Scientist: The target is the transcriptional regulator YfaX from Gammaproteobacteria.

Target sequence: MRSHEGKSLSLYRSGIGKCLLAWQPAAVQQSIIEELVWEQMTPTTITHPQRLYEELARIRRQGWSYDNGEDYADVRCVAAPVFNANNELTAAISVVGTRLQINEEYRDYLAGKAIACARDISRLLGWKSPFDLQAS

Starting binder: LFVIPSAAPEDGRPFLVAASGRDPSALTERRASVSRDVDGDRVDAVFERDPRTRRWRPVRASSERGRRVRVLAVAEHEFDGVRVLVALGLLRR

Predicted structure:
């Protein structure tokens, strides 16, 4: 997948974008990340490739992604991946709110719910869980 | 709710919709009605729950611009005691 102008900017600064990127094959991740134009939009924006690789690995281990105000300072987003019958990423389910609506404890609660919802939708698409993704 | 094109299984714009049980006109025990703007096209869908299996299914889905709407999956979940119906669809031409 090649970055489009707006989409490449959202791939490293949004919960949905990071979630979708985290489940790409390593070669695809590398190709995309090498072409990113890094901009500091907020104090929490990831602006280094190595930090993004680390974030993507963390997202894969925990099963969900978090936008900690990385594109807009007041926005918080929790996202979880949806897989199809071929174990290919096809969508991400996200819950979006403001910093005041989504604090740390509520974030973890929402992550668990988003994962459960994403897994349910994935299984309805024919997905069989080839990995035991631990609940966060 | 966004999907990057390289992850999509078919030609079309995937989208997610949700209906909250806090709004009885949107979600009841047996029926849900949702509406969402997808790329400037209003998508409407209606779902019913089979009383025997308790599974949700689409009974109507359409777009304002007449594009083809296909519901791929639908499931009910709960957030803080509030029922929520979530559906994944494709908007195609």
């Amino acid at each position: 997948m090649r970055s489009h102008e707006g989409k490449s900017l959202s791939l490293y600064r949004s919960g949905i974008g990071k979630c979708l990127l985290a489940w790409q094959p390593a070669a695809v991740q590398q190709s995309i990340i090498e072409e990113l134009v890094w901009e500091q939009m907020t104090p929490t924006t990831i602006t280094h490739p190595q930090r993004l690789y680390e974030e993507l690995a963390r997202i894969r281990r925990q099963g969900w992604s978090y936008d900690n105000g990385e594109d807009y300072a007041d926005v918080r987003c929790v996202a979880a991946p949806v897989f199809n019958a071929n174990n290919e990423l096809t969508a991400a389910i996200s819950v979006v709110g403001t910093r005041l609506q989504i604090n740390e404890e509520y974030r973890d609660y929402l992550a668990g719910k988003a994962i459960a919802c994403a897994r349910d939708i994935s299984r309805l698409l024919g997905w069989k869980s080839p990995f035991d993704l631990q609940a966060s | 709710l966004f999907v990057i094109p390289s992850a999509a299984p078919e030609d079309g714009r995937p989208f997610l919709v949700a209906a909250s049980g806090r709004d009885p006109s949107a979600l009841t025990e047996r029926r849900a009605s949702v509406s969402r703007d997808v790329d400037g096209d209003r998508v409407d869908a209606v779902f019913e729950r089979d009383p025997r299996t308790r599974r949700w299914r689409p009974v109507r889905a359409s777009s304002e611009r007449g594009r083809r709407v296909r519901v791929l999956a639908v499931a009910e979940h709960e957030f803080d005691g509030v029922r929520v119906l979530v559906a994944l669809g494709l908007l195609r031409r």

Colleague: Every structure and outcome here is a computed prediction, with no laboratory measurement behind it.

Scientist: Binder His77 lies against target Ala116, Cys117 and Asp120, and hydrogen-bonds to that aspartate. What does His77→Tyr do?

Colleague: It is predicted to impair binding severely, and no reliable pose emerges. The longer tyrosine probably cannot reproduce histidine's fit and hydrogen bond.

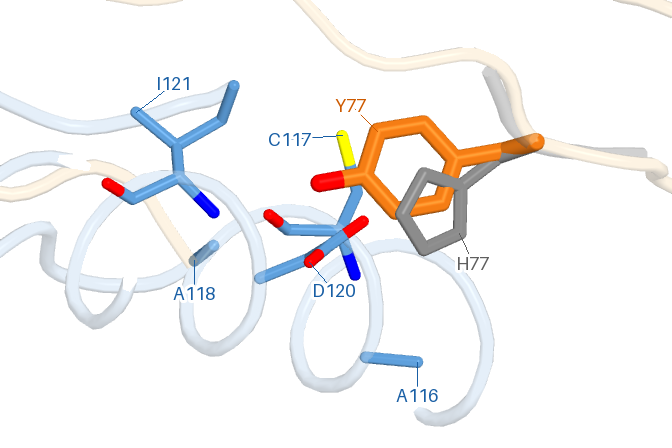
His77→Tyr is shown near target Ala116, Cys117 and Asp120, with the old side chain gray, the new one orange and target residues blue. Dashes in these pictures mark polar contacts in a single prediction; the description keeps to bonds found in a majority of the models.

Scientist: And Ala73→Trp, where the binder's strand meets target Ile121 and Leu124?

Colleague: That variant is inferior by the score, and its placement is uncertain. The patch is hydrophobic, but may lack room for an indole.

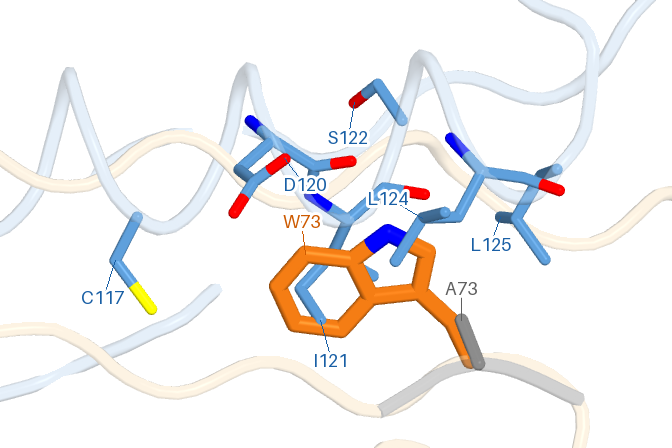
Ala73→Trp is shown with target Ile121, Leu124 and Leu125.

Scientist: Ala73→Met/Asp80→Leu also changes a binder loop, where Asp80 touches and hydrogen-bonds to target Tyr106 and makes a backbone hydrogen bond to target Tyr109. What happens?

Colleague: The pair is predicted to be strongly deleterious, with no dependable pose. Crowding at 73 or lost polar bonding at 80 could be responsible.

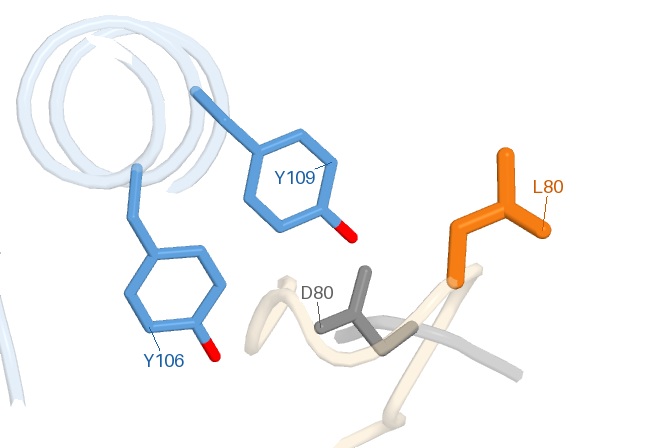
Asp80→Leu appears beside target Tyr106 and Tyr109.

Scientist: What about Phe2→Tyr/Ile4→Thr? In the binder's first strand, Phe2 touches target Ile16, and Ile4 touches target Leu20.

Colleague: This is predicted to improve binding and becomes the working design. The pose shifts, bringing Tyr2 against target Val96 and Thr4 against target Ile16. The more polar strand may settle into a better alignment, though neither mutation can be credited alone.

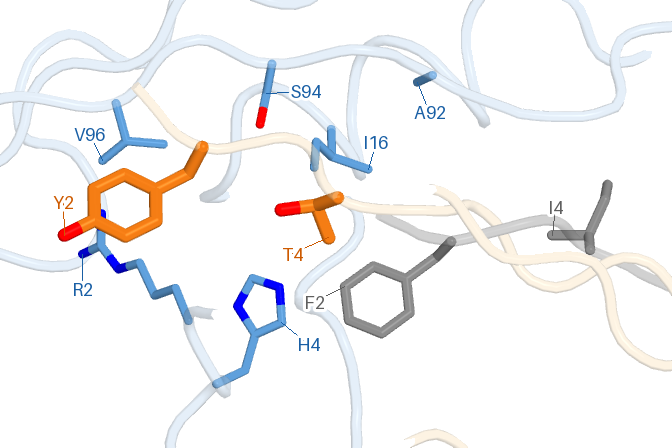
Phe2→Tyr/Ile4→Thr is shown with target Ile16, Ser94 and Val96.

Scientist: From there, how does His77→Trp/Asp80→Leu fare, replacing the binder's hydrogen-bond partners for target Asp120 and Tyr106?

Colleague: It is far inferior by the score, and the binder cannot be placed with confidence. Losing both polar contacts while adding bulk is a plausible cause.

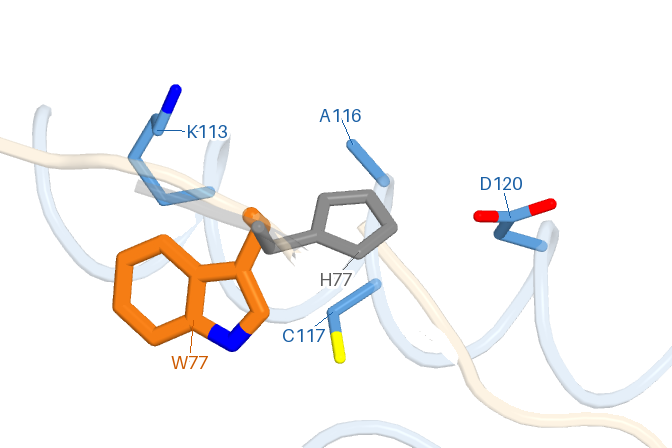
His77→Trp appears near target Lys113, Cys117 and Asp120.

Scientist: Binder Ala7, in the first strand, has no consistent target contact. Does Ala7→Val matter?

Colleague: It is predicted to be deleterious. Valine makes no lasting contact either, so the contacts don't explain this.

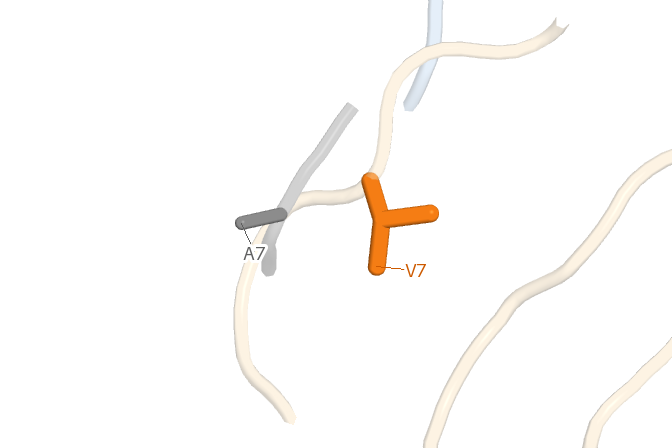
Ala7→Val is shown with no target residue close enough to draw.

Scientist: Next is Ser6→Pro/Asp37→Glu. Binder Ser6 touches target Leu20 and Ala91 and hydrogen-bonds to the backbone of target Thr90. Binder Asp37, on another strand, has no regular target partner.

Colleague: The variant is inferior by the score. Pro6 rests against target Leu89, Thr90 and Ala91 without the hydrogen bond, while Glu37 stays unengaged. Proline lacks both a hydroxyl and a backbone NH, which may suit this strand poorly, but its effect isn't isolated.

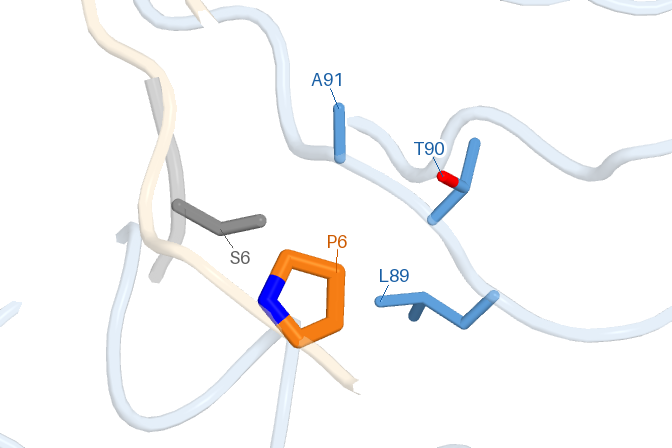
Ser6→Pro is shown beside target Leu89, Thr90 and Ala91.

Scientist: What of Ala73→Ile/Leu88→Val? Both binder strand residues touch target Ile121, with Ala73 also reaching target Leu124 and Leu88 target Leu125.

Colleague: Predicted binding is greatly impaired, leaving no trustworthy pose. Enlarging one side chain and shortening the other may spoil their joint fit against the target helix.

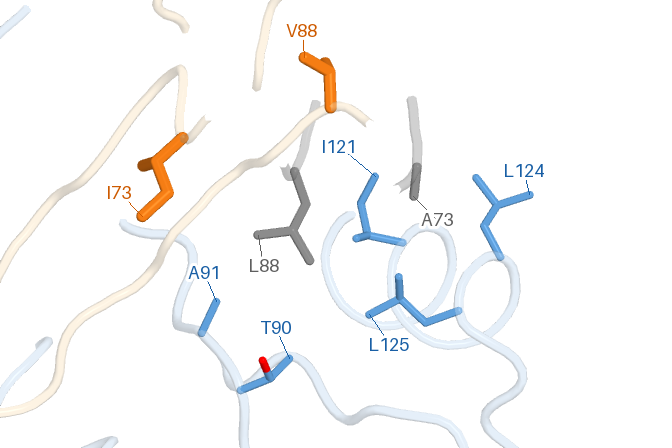
Ala73→Ile/Leu88→Val appears with target Ile121, Leu124 and Leu125.

Scientist: And Arg36→Leu/Ala75→Leu? On the binder's strands, Arg36 has no stable target contact, and Ala75 only grazes target Asp120, Ile121 and Leu124.

Colleague: Together they are predicted to be highly deleterious, and the pose is unresolved. Leu75 might crowd the helix, although the change at 36 could also contribute.

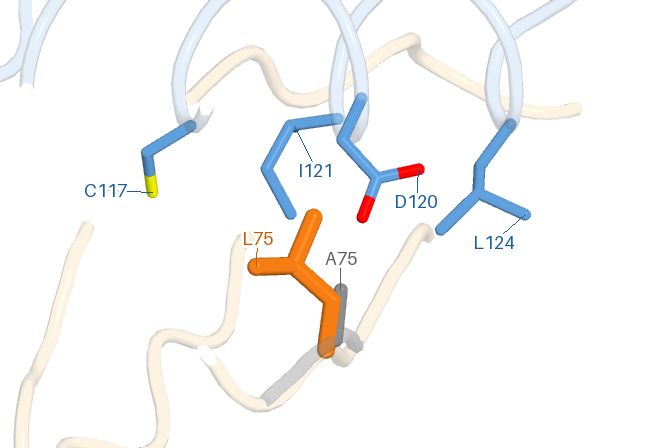
Ala75→Leu is shown near target Asp120, Ile121 and Leu124.

Scientist: His77→Tyr/Asp80→Tyr puts tyrosines where the binder bonds to target Asp120 and Tyr106. What follows?

Colleague: By the score it is far inferior, with no credible placement. His77→Tyr alone has a similar effect on the starting design, so this says little about position 80.

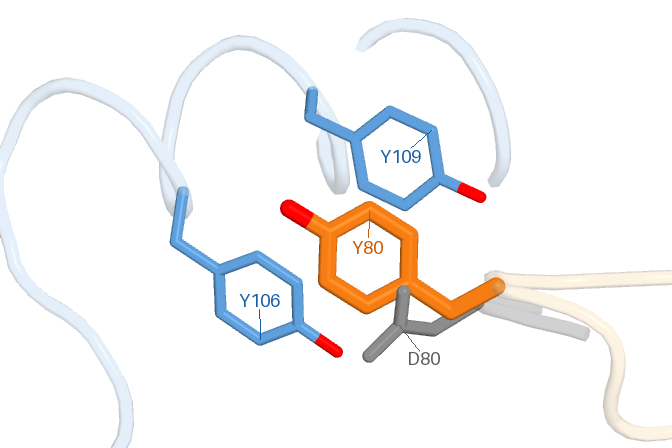
Asp80→Tyr appears beside target Tyr106 and Tyr109.

Scientist: What about Ala73→Phe alone, at the binder's contact with target Ile121 and Leu124?

Colleague: It is predicted to impair binding sharply. No pose is convincing, probably because the ring needs more room than alanine's methyl.

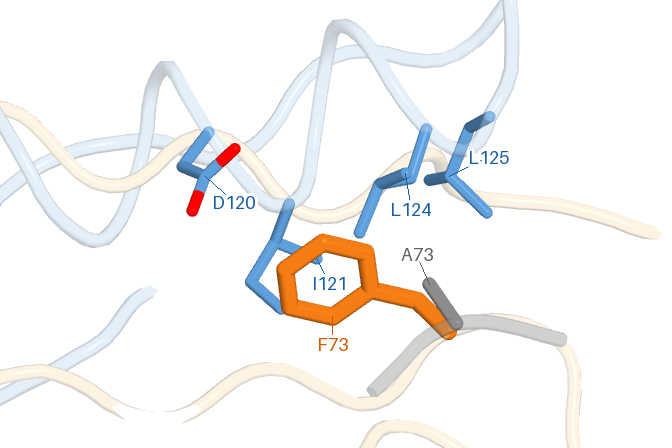
Ala73→Phe is shown with target Ile121, Leu124 and Leu125.

Scientist: And Ala73→Met/Asp80→Leu on the current working design? Those binder residues still meet target Ile121 and Leu124, and target Tyr106 and Tyr109, respectively.

Colleague: Again the pair is predicted to be strongly deleterious, without a settled pose. The altered first strand apparently doesn't compensate.

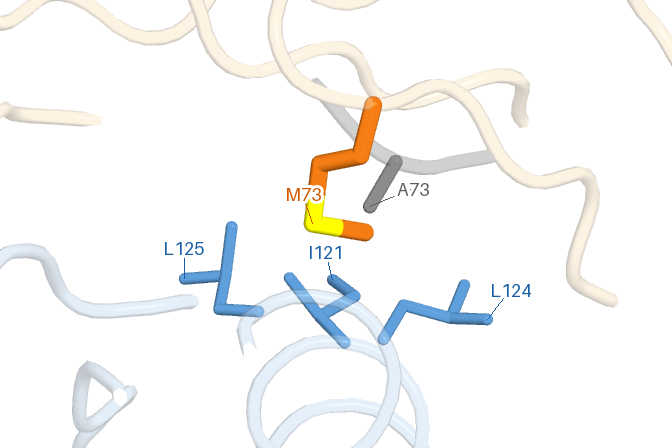
Ala73→Met appears near target Ile121, Leu124 and Leu125.

Scientist: Ser6→Met/Ala73→Phe changes the binder serine bonded to target Thr90 and the alanine against target Ile121 and Leu124. How does it compare?

Colleague: It is far inferior by the score, and its position is uncertain. Phe73 could account for that alone, leaving methionine's effect unknown.

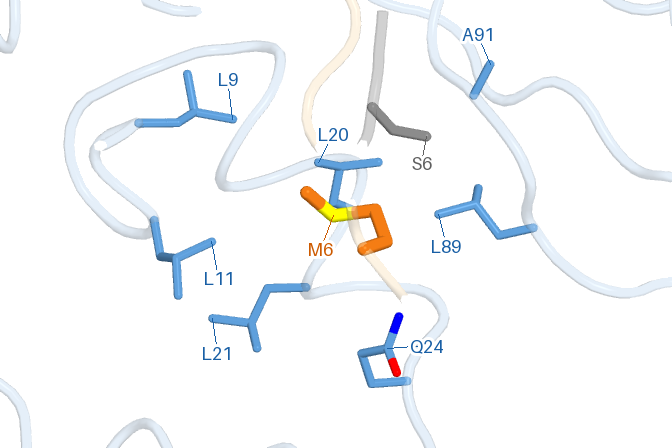
Ser6→Met is shown with target Leu20, Leu89 and Ala91.

Scientist: What about Arg36→Phe/Val86→Glu? Binder Arg36 still lacks a steady partner, while Val86, on a binder strand, touches target Cys117 and Ile121.

Colleague: A large impairment of binding is predicted, with no reliable pose. Burying a carboxylate in that nonpolar patch is probably costly, though the mutations aren't separated.

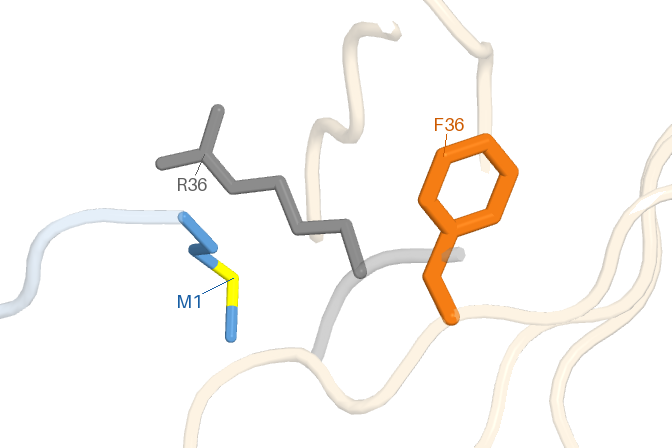
Arg36→Phe appears near target Met1.

Scientist: Pro14, in the binder's second strand, just brushes target Thr90. What does Pro14→Thr do?

Colleague: It is predicted to be beneficial and joins the working design. Thr14 still only skims Thr90. Elsewhere, binder Phe79 gains contact with target Cys117, binder Tyr2 stops packing against target Val96, and binder Asp80 loses its backbone bond to target Tyr109. Removing proline may relax the strand, but the local contacts offer no explanation.

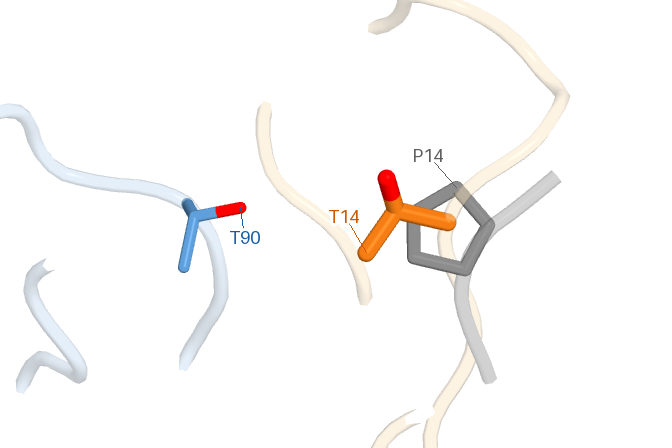
Pro14→Thr is shown beside target Thr90.

Scientist: Then Pro9→Val/Glu78→Phe? Binder loop residue Pro9 touches target Leu20, and binder strand residue Glu78 forms a salt bridge with target Lys113.

Colleague: That is far inferior by the score. Val9 meets target Leu89 and Thr90, pairing backbones with the latter. But Phe78 hardly reaches Lys113, and binder Phe79 loses target Cys117. Giving up the charge pair may outweigh the loop's new contacts.

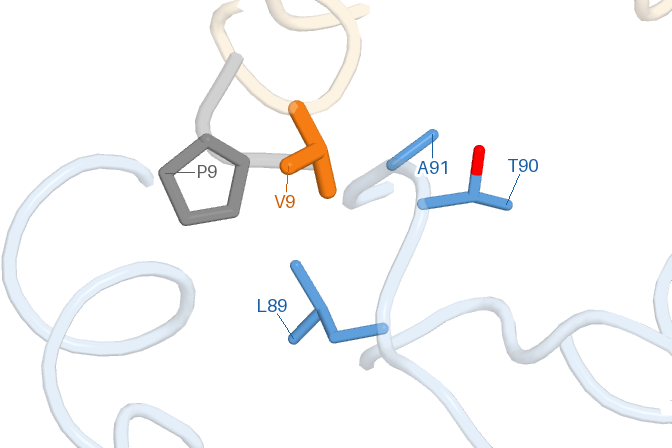
Pro9→Val appears with target Leu89, Thr90 and Ala91.

Scientist: And Ala8→Leu/Pro9→Val? In that binder loop, Ala8 touches target Thr90, and Pro9 touches target Leu20.

Colleague: This variant is superior by the score and becomes the working design. Leu8 nestles against target Met1, Leu20, Leu89 and Thr90, with a backbone-to-backbone hydrogen bond to Thr90. Val9 meets target His4, and binder Leu1 gains target Gln101. Leucine plausibly fills a hydrophobic patch while losing proline frees the loop, but the credit belongs to the pair.

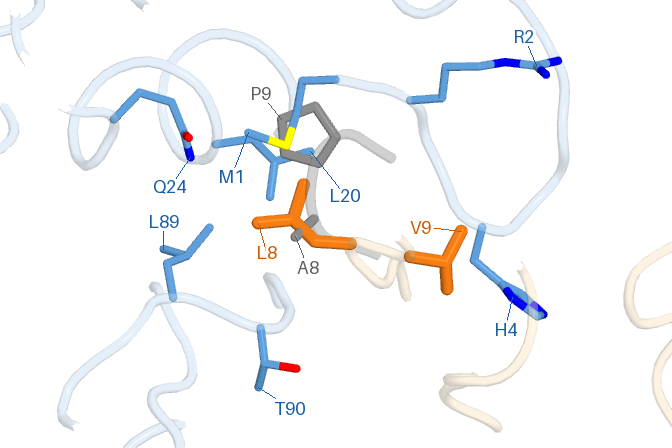
Ala8→Leu/Pro9→Val is shown with target Met1, His4, Leu20, Leu89 and Thr90.

Scientist: Binder Ala73 now touches target Ile121, Leu124 and Leu125. What does Ala73→Ile do by itself?

Colleague: It is predicted to be severely deleterious, yielding no dependable pose. Like the other larger residues here, isoleucine probably keeps the strand from approaching the helix.

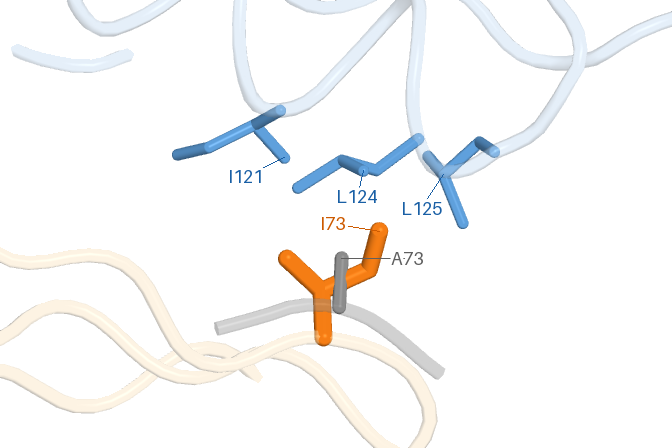
Ala73→Ile appears beside target Ile121, Leu124 and Leu125.

Scientist: Which design is best overall?

Colleague: The one carrying Phe2→Tyr/Ile4→Thr/Ala8→Leu/Pro9→Val/Pro14→Thr. It is far superior to the start by the score, with a confidently predicted interface.

Final binder: LYVTPSALVEDGRTFLVAASGRDPSALTERRASVSRDVDGDRVDAVFERDPRTRRWRPVRASSERGRRVRVLAVAEHEFDGVRVLVALGLLRR

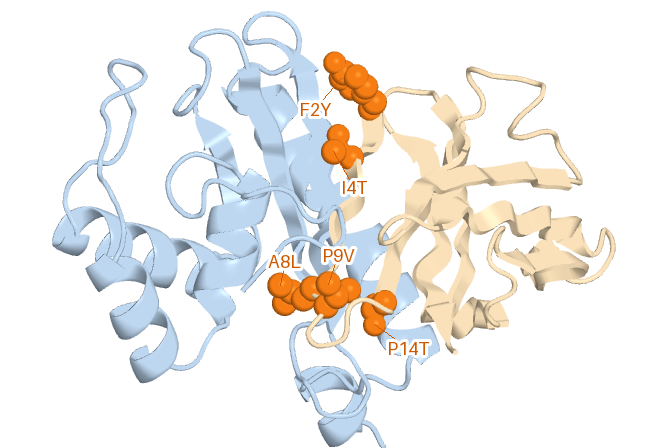
The whole final complex shows the target in pale blue and the binder in pale orange, with side chains that differ from the start as orange spheres.

Scientist: So what does this target want from a binder?

Colleague: The predictions favor backbone pairing along the target's strand: binder Tyr2, Thr4, Ser6 and Leu8 bond to target Val96, Ser94, Ala92 and Thr90, respectively. Binder Leu1 and Leu8 add hydrophobic packing at either end.

Against the target helix, they favor a tiny alanine at binder position 73 and a histidine at 77 that bonds to target Asp120. Binder Phe79, Val86 and Leu88 supply nonpolar packing, while binder Glu78 and Asp80 make polar contacts with target Lys113 and Tyr106.

They argue most clearly against bulk at binder position 73, tyrosine at 77 and valine at 7, and prefer threonine to proline at 14. On the weaker evidence of paired mutations, they also discourage proline at 6, bulk at 75, charge at 86 and replacing the acids at 78 and 80.